User: What chemical problem does this site on the DUF222 domain-containing protein from Pseudoclavibacter pose for a minibinder?

Model: It offers a helical face of alanines and larger hydrophobic residues, bordered by arginines and scattered acidic groups. A binder has to cover the nonpolar surface while accommodating the charges around it. All structures and binding outcomes here are model predictions, and experiments might show something different.

User: These are the sequences.

Target: MSPDIVAARDALHIARLMRAEYLLGVNDAVLTIDDVIRSSRQPARSPLRRIQLRQLLMAQTGTGPKGADLTIERMFDLLELRRPPKRPTIAWLLDERAGGVRLRAFLDARTTSSEPPWPQWPYETTRGKSQ

Starting binder: DEAFIEELEEMVDNFRATLKEIKADDDISPDDIIDLAWSAGWVFEQTLEKAYDRDGGDDIEEFVNRLYSKLDDILSDYSDRVDDDDDDDDDDDD

The predicted pose of the binder on its target:
Amino acid sequence: MSPDIVAARDALHIARLMRAEYLLGVNDAVLTIDDVIRSSRQPARSPLRRIQLRQLLMAQTGTGPKGADLTIERMFDLLELRRPPKRPTIAWLLDERAGGVRLRAFLDARTTSSEPPWPQWPYETTRGKSQ
Amino acid sequence: DEAFIEELEEMVDNFRATLKEIKADDDISPDDIIDLAWSAGWVFEQTLEKAYDRDGGDDIEEFVNRLYSKLDDILSDYSDRVDDDDDDDDDDDD
């Protein structure tokens, strides 16, 4: 096995531990899922970008598989995606080509309030063209 | 400055070669191929950051930013190609 692949295997072990530590932090309410998303933008913590949104949501105490799936479905509905990803990750959420609309939709899908955060923040783009 | 840019370009070439080795290595579990590729990318990102902090200046910052963007594209394309080749039914994470 080449030295570069050996280094990648060592990094994979560390990356898996890092993801587990951050998810545990969410479960212990030491971190919010927004803290994890923000940390994943740093190069030293880029392995966090491989965390699936389902895993991230389920790390929260009180959120089970059905609650996480419902939140993700709401996010996809808000984005009007024709072919949503099967396992969206933080990397997918942060893709710069989307211009931030995925992150906004994820925030909106997570709200449990019966009132919108603002008066129908504009779903003027509800036509959902080419997504 | 030219020598530093050439060093960075060599690092990109070495990274591409590492991705080819990962895909070709029979001892690597198919389940690990994508994770291992992203971990190799993480090693590359940290190496690039250290090199830039040591020798980088304002006049090469644009070049370095393009390398980070290019790295993301390389890994995304690689992951997409690996997923297409496997074409297995995906299980839920439960």
């Amino acid at each position: 096995m080449s030295p570069d692949i050996v280094a990648a295997r060592d990094a994979l072990h560390i990356a898996r531990l890092m993801r587990a530590e951050y998810l545990l932090g969410v479960n212990d309410a030491v971190l919010t899922i927004d803290d994890v998303i923000r940390s994943s933008r740093q190069p030293a913590r880029s392995p966090l970008r491989r965390i699936q949104l389902r895993q991230l949501l389920m790390a929260q105490t009180g959120t089970g598989p059905k609650g996480a799936d419902l939140t993700i479905e709401r996010m996809f509905d808000l984005l009007e995606l024709r072919r949503p990803p099967k396992r969206p990750t933080i990397a997918w959420l942060l893709d710069e080509r989307a211009g931030g609309v995925r992150l906004r939709a994820f925030l909106d899908a997570r709200t449990t309030s019966s009132e919108p955060p603002w008066p129908q923040w504009p779903y003027e783009t509800t036509r959902g063209k080419s997504q | 400055d030219e020598a530093f840019i050439e060093e960075l370009e060599e690092m990109v070439d070495n990274f591409r070669a590492t991705l080819k080795e990962i895909k070709a290595d029979d001892d690597i579990s198919p389940d690990d191929i994508i994770d291992l590729a992203w971990s190799a990318g993480w090693v590359f990102e940290q190496t690039l950051e250290k090199a830039y902090d040591r020798d980088g200046g304002d006049d090469i910052e644009e070049f370095v930013n393009r390398l980070y963007s290019k790295l993301d594209d390389i890994l995304s394309d690689y992951s997409d190609r690996v997923d297409d080749d496997d074409d297995d039914d995906d299980d839920d994470d439960d």

How do they meet?

Model: Mostly through the binder's second helix, where Leu36, Ser39, Trp42 and Val43 lie along the target's first helix, and Asp32 and Asp35 pair with target Arg16. The binder's first helix covers target Asp4 and Ile5.

User: What does W38F, in the second helix, do to the starting design?

Model: It is expected to hurt badly. Binder Trp38 rests against target Arg50, and with phenylalanine there is no reliable bound arrangement. The smaller ring may offer too little surface in this setting, though that is only an inference. The starting design remains the running best.

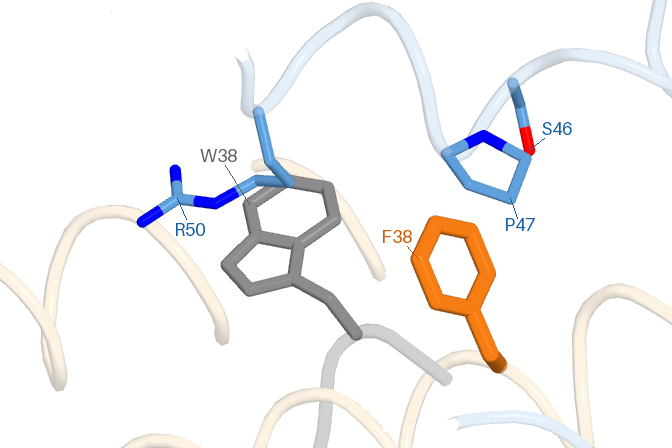
W38F is overlaid on the earlier pose near target Ser46, Pro47 and Arg50, with the old side chain gray, the new one orange and target residues blue. In every panel, a dashed line is a polar contact in that particular model; a bond that most other predictions lack is treated as absent in the text.

User: And S39I, next door?

Model: Predicted affinity is much lower. Binder Ser39 sits against target Ala11 and Leu12, whereas the isoleucine version cannot be placed with confidence. A bulky, branched side chain probably holds the helices apart, so the mutation is dropped.

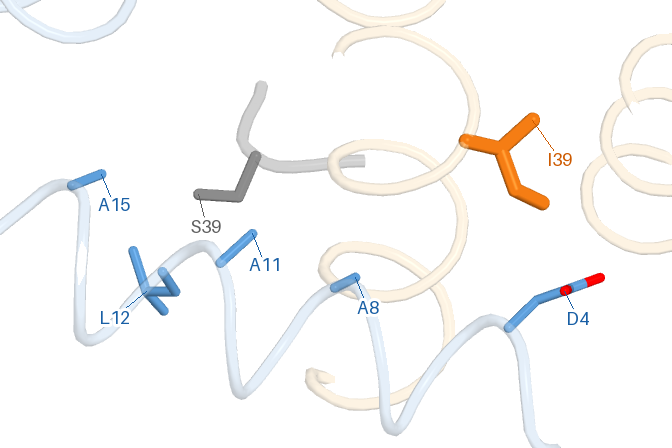
S39I is overlaid on the earlier pose beside target Ala8, Ala11 and Leu12.

User: What about E49Q, farther along that helix?

Model: It comes out ahead in the prediction and becomes the running best. Binder Glu49 only grazes target Pro43, and glutamine makes no lasting contact, so the contacts do not explain the gain. Removing a charge from a very acidic binder may contribute.

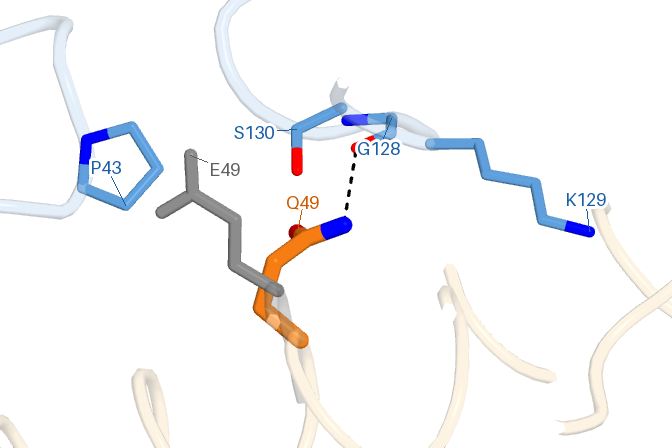
E49Q is shown with target Pro43, Gly128, Lys129 and Ser130.

User: How does the candidate L36G/G56L/Y68H fare?

Model: It is far inferior by the score and is discarded, with no convincing complex. Binder Leu36 covers target Ala8, Arg9 and Leu12, while Gly56 in a loop and Tyr68 in the third helix have no consistent contact. Glycine removes that packing and tends to weaken helices, making L36G a plausible culprit, but the mutations are not separated.

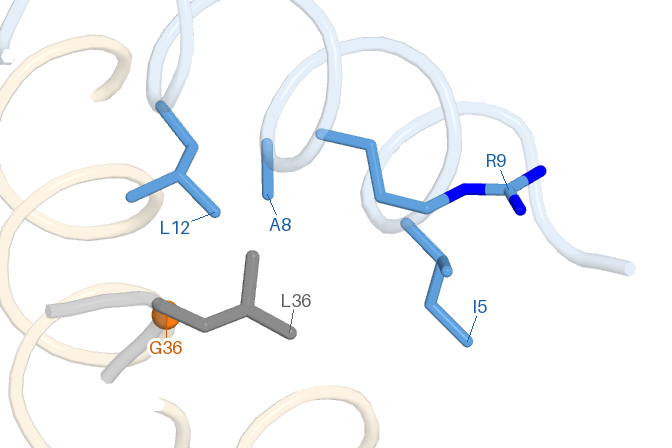
L36G is shown with target Ile5, Ala8, Arg9 and Leu12.

User: What happens with T47V, in the second helix?

Model: It falls far behind in the prediction, so threonine stays. Binder Thr47 touches target Met1, and the valine version has no dependable pose. Valine has much the same shape without the hydroxyl, so polarity may matter here, but that one contact hardly explains the loss.

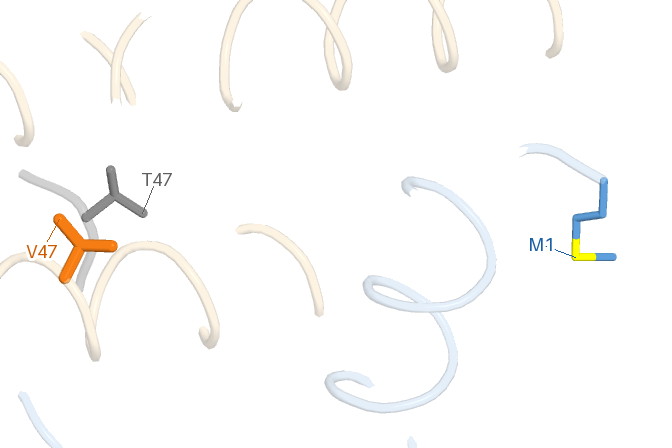
T47V is shown with target Met1.

User: And A40Y, in the same helix?

Model: Predicted affinity drops sharply, and the mutation is rejected. Binder Ala40 only brushes target Pro3 and Ala8, and tyrosine leaves the docking uncertain. Light contact need not mean there is room for an aromatic ring.

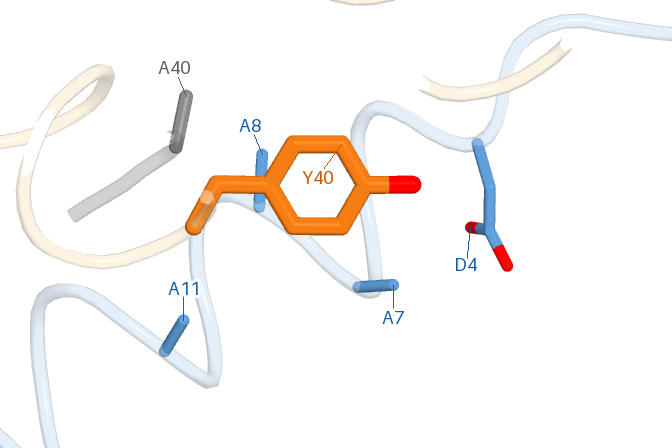
A40Y is shown with target Asp4, Ala7, Ala8 and Ala11.

User: What does T18L do in the first helix?

Model: Predicted affinity is about the same. Binder Thr18 hydrogen-bonds to the backbone of target Pro3 and lies against Asp4. Leucine keeps the Asp4 contact and trades the bond for packing on Ile5, apparently an even exchange. The running best keeps threonine.

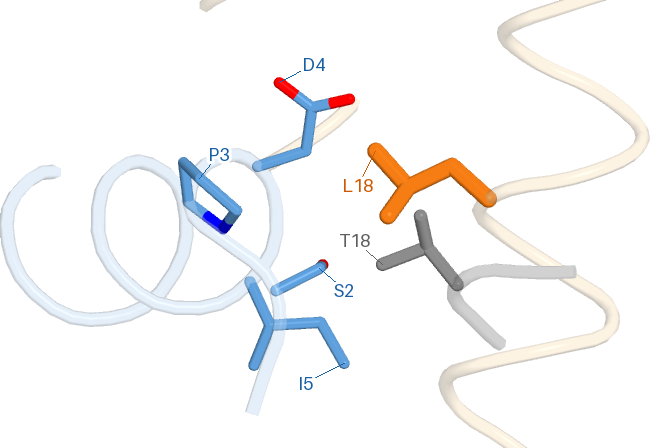
T18L is shown with target Ser2, Pro3, Asp4 and Ile5.

User: And S39A?

Model: It is expected to help, and joins E49Q in the running best. Binder Ala39 meets the same target residues as serine, Ala11 and Leu12. It likely suits this tight, nonpolar spot because it stays small, favors a helix and has no hydroxyl to bury.

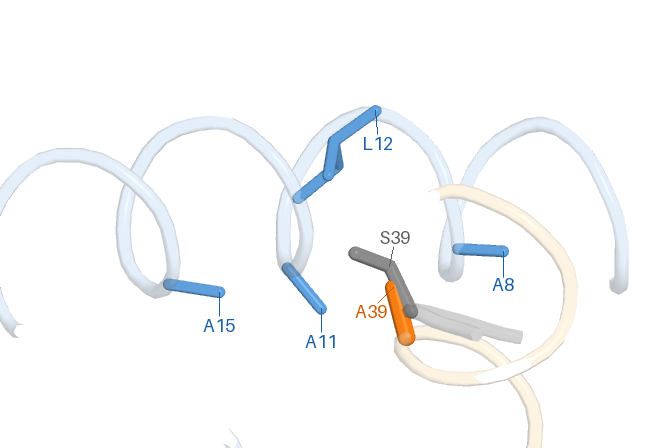
S39A is shown with target Ala8, Ala11, Leu12 and Ala15.

User: How about S76E, in the third helix?

Model: It comes out level in the prediction and is not kept. Binder Ser76 scarcely reaches target Asp95 and Arg97. Glutamate forms a salt bridge with Arg97 but approaches the like charge of Asp95. Binder Asp77 also loses its bridge to Arg97, and Trp42 its contact with target Ala44, so gains and losses may cancel.

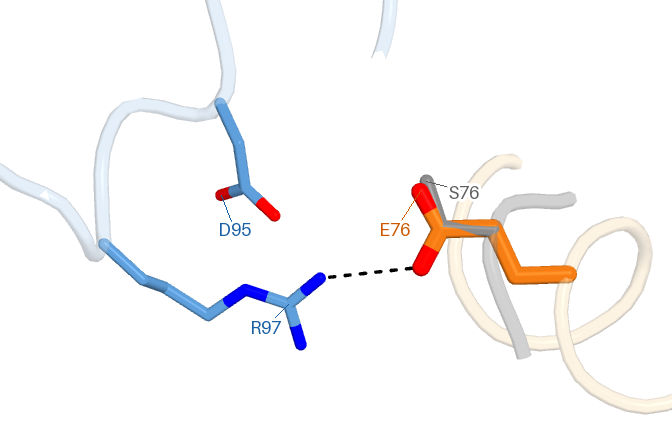
S76E is shown with target Asp95 and Arg97.

User: And the opposite charge, S76R?

Model: It is roughly tied by the score, so serine stays. The arginine lies against target Asp95 and forms a salt bridge with it, while binder Ile34 gains contact with target Arg50 and binder Asp80 pairs with target Arg97. Why these additions bring no benefit is unclear, though exposed salt bridges often barely repay the cost of displacing water.

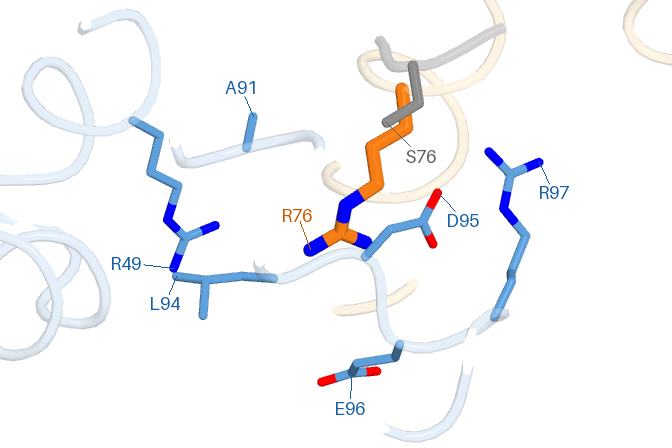
S76R is shown with target Arg49, Asp95, Glu96 and Arg97.

User: What about I22L/E45W?

Model: The pair is expected to hurt greatly and is set aside. Binder Ile22, in the first helix, contacts target Ile5, and Glu45, in the second, hydrogen-bonds to target Ser46. With both changed, no trustworthy pose emerges. Either altered packing or a large ring replacing a polar partner could be responsible.

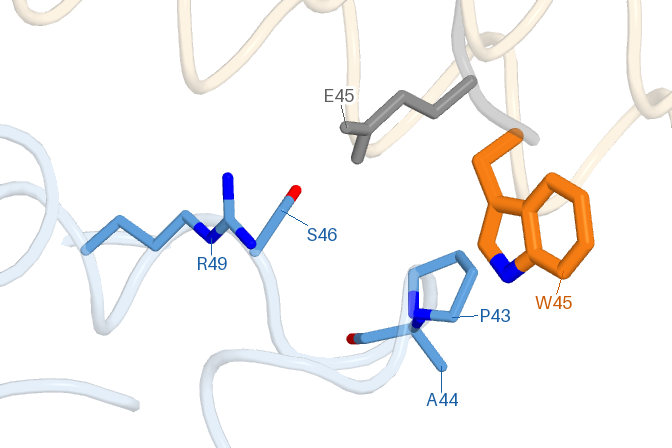
E45W is shown with target Pro43, Ala44, Ser46 and Arg49.

User: And L36E/A40L/S76D?

Model: This candidate is heavily inferior by the score and goes no further. Binder Leu36 covers target Ala8, Arg9 and Leu12, Ala40 skims Ala8, and Ser76 skims Asp95 and Arg97, but the mutant has no clear placement. Charge on a largely nonpolar patch and crowding at position 40 are both plausible causes.

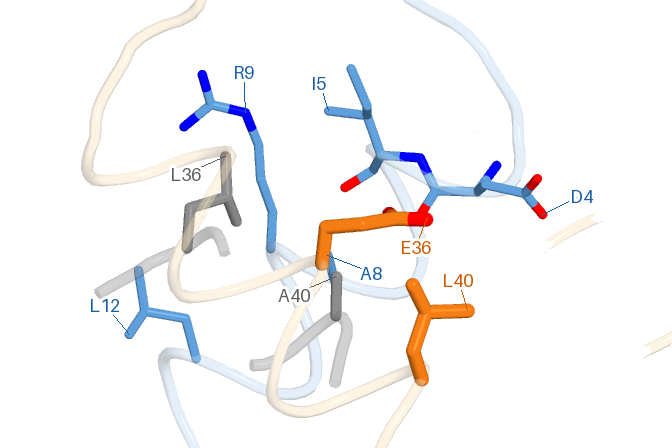
L36E and A40L are overlaid on the earlier pose near target Ala8, Arg9 and Leu12.

User: What does A39V do?

Model: Predicted affinity is far lower, so alanine stays. The fit of binder Ala39 against target Ala11 and Leu12 gives way to an unresolved complex. As with isoleucine, branching close to the backbone probably takes too much room.

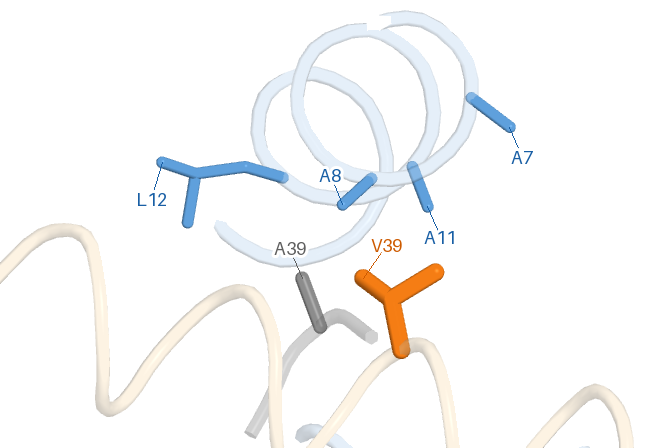
A39V is overlaid on the earlier pose beside target Ala8, Ala11 and Leu12.

User: And A39G?

Model: It finishes far behind in the prediction and is dropped, also lacking a reliable pose. Glycine removes the methyl group facing target Ala11 and Leu12 and may loosen the binder's helix. The position seems to need a side chain, but only a very small one.

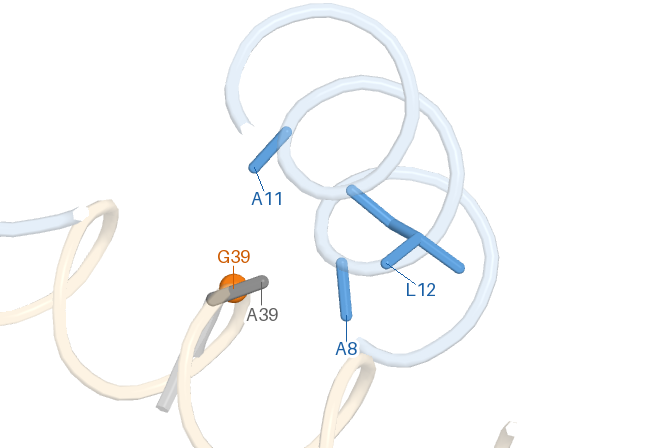
A39G is shown with target Ala8, Ala11 and Leu12.

User: How does D32Y, early in the second helix, fare?

Model: It is expected to hurt severely and is not adopted. Binder Asp32 makes a salt bridge with target Arg16, which neutral tyrosine cannot reproduce, and the docking becomes uncertain. That suggests this charge pair helps position the helix.

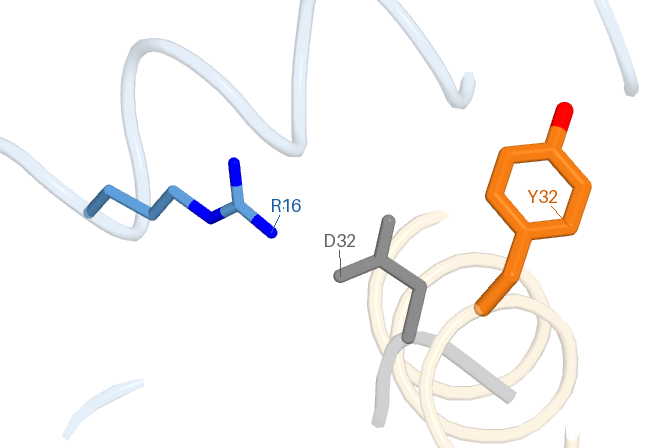
D32Y is shown with target Arg16.

User: What about D73V/S76N, both in the third helix?

Model: The pair is superior by the score and enters the running best. Binder Asp73 pairs with target Arg97 but sits near the like charge of Asp95. Valine gives up the bridge and the repulsion while still lying against Arg97, and Asn76 settles against Asp95. Binder Ile34 and Trp38 gain contacts with target Arg50 and Arg49 respectively, although binder Asp72 now approaches Asp95. Neutral side chains may suit this patch of mixed charge, but neither mutation can be credited alone.

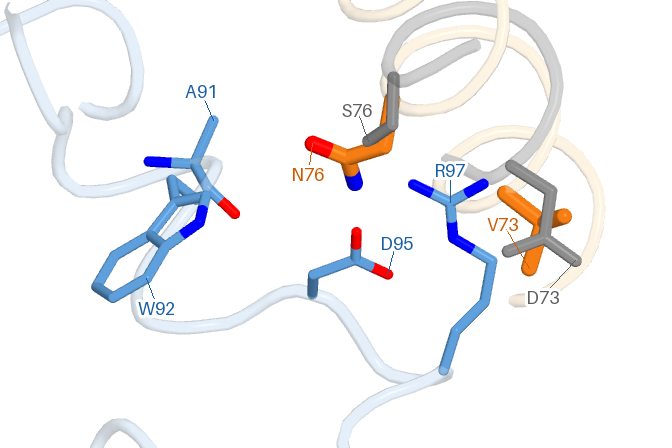
D73V and S76N are shown with target Ala91, Trp92, Asp95 and Arg97.

User: And W38F/T47R/D72Q?

Model: Predicted affinity is higher, and all three mutations are carried forward. Binder Phe38 keeps tryptophan's contacts with target Arg50 and Ala91 but loses Arg49. Position 47, which has no stable contact in the running best, gains a salt bridge to target Asp4 through arginine. Binder Gln72 replaces aspartate's bridge to target Arg49 with a hydrogen bond and packing, and escapes repulsion from target Asp95 and Glu96.

Elsewhere, binder Val73 reaches target Glu96 and Asn76 bonds to the backbone of target Ala91, while binder Ser69 loses its bond to Glu96. W38F is very costly in the starting design, so its effect may depend on context, or the other mutations may outweigh it.

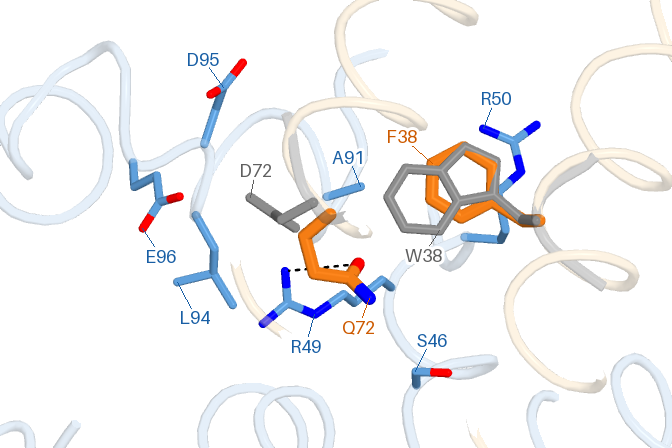
D72Q and W38F are shown with target Arg49, Arg50, Ala91, Asp95 and Glu96.

User: What does V73R do?

Model: It comes out behind in the prediction, so valine stays. Binder Val73 lies against target Glu96 and Arg97. Arginine forms a salt bridge with Glu96 but loses Arg97, while binder Gln72 loses its packing on target Arg49 and Asn76 its bond to target Ala91. The new bridge apparently fails to make up for disturbing its neighbors.

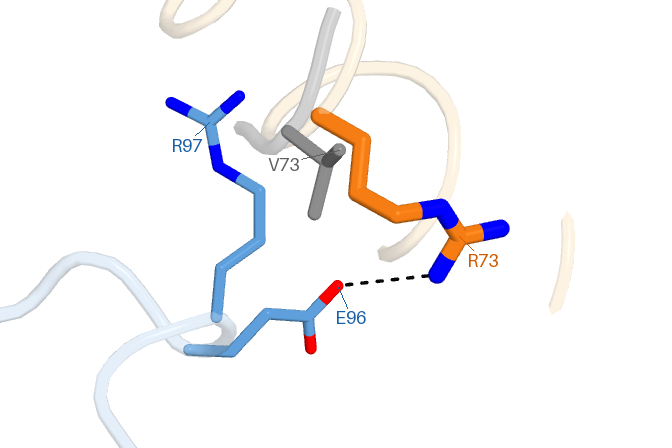
V73R is shown with target Glu96 and Arg97.

User: Which design is best overall?

Model: The one carrying W38F/S39A/T47R/E49Q/D72Q/D73V/S76N. It is far ahead of the start in the prediction, with a confidently modelled interface.

Final binder: DEAFIEELEEMVDNFRATLKEIKADDDISPDDIIDLAFAAGWVFEQRLQKAYDRDGGDDIEEFVNRLYSKLQVILNDYSDRVDDDDDDDDDDDD

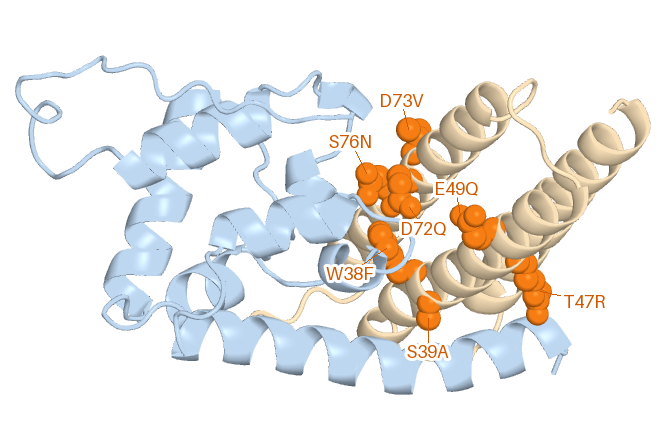
The final complex shows the target in pale blue and the binder in pale orange, with side chains that differ from the start as orange spheres.

User: What does this target want from a binder?

Model: The predictions favor a second helix fitted closely to the target's first. Binder Leu36 and Val43 supply nonpolar packing, and Trp42 spans target Ala11, Ile14, Ala15, Met18 and Pro47, although none of these binder residues is tested alone. Alanine is preferred at binder position 39, and a small residue at 40. Around that core, the best design sets acidic Asp32 and Asp35 against target Arg16, aromatic Phe38 against target Arg50, and basic Arg47 against target Asp4. Ile22 covers target Ile5, and Glu45 bonds to target Ser46.

The predictions also favor neutral Gln49 and, as a group, neutral Gln72, Val73 and Asn76 facing the mixed charges of target Arg49, Asp95, Glu96 and Arg97. They argue against glycine or branching at binder position 39, bulk at 40, losing the acid at 32, valine at 47 and arginine at 73. An extra salt bridge does not by itself ensure higher predicted affinity.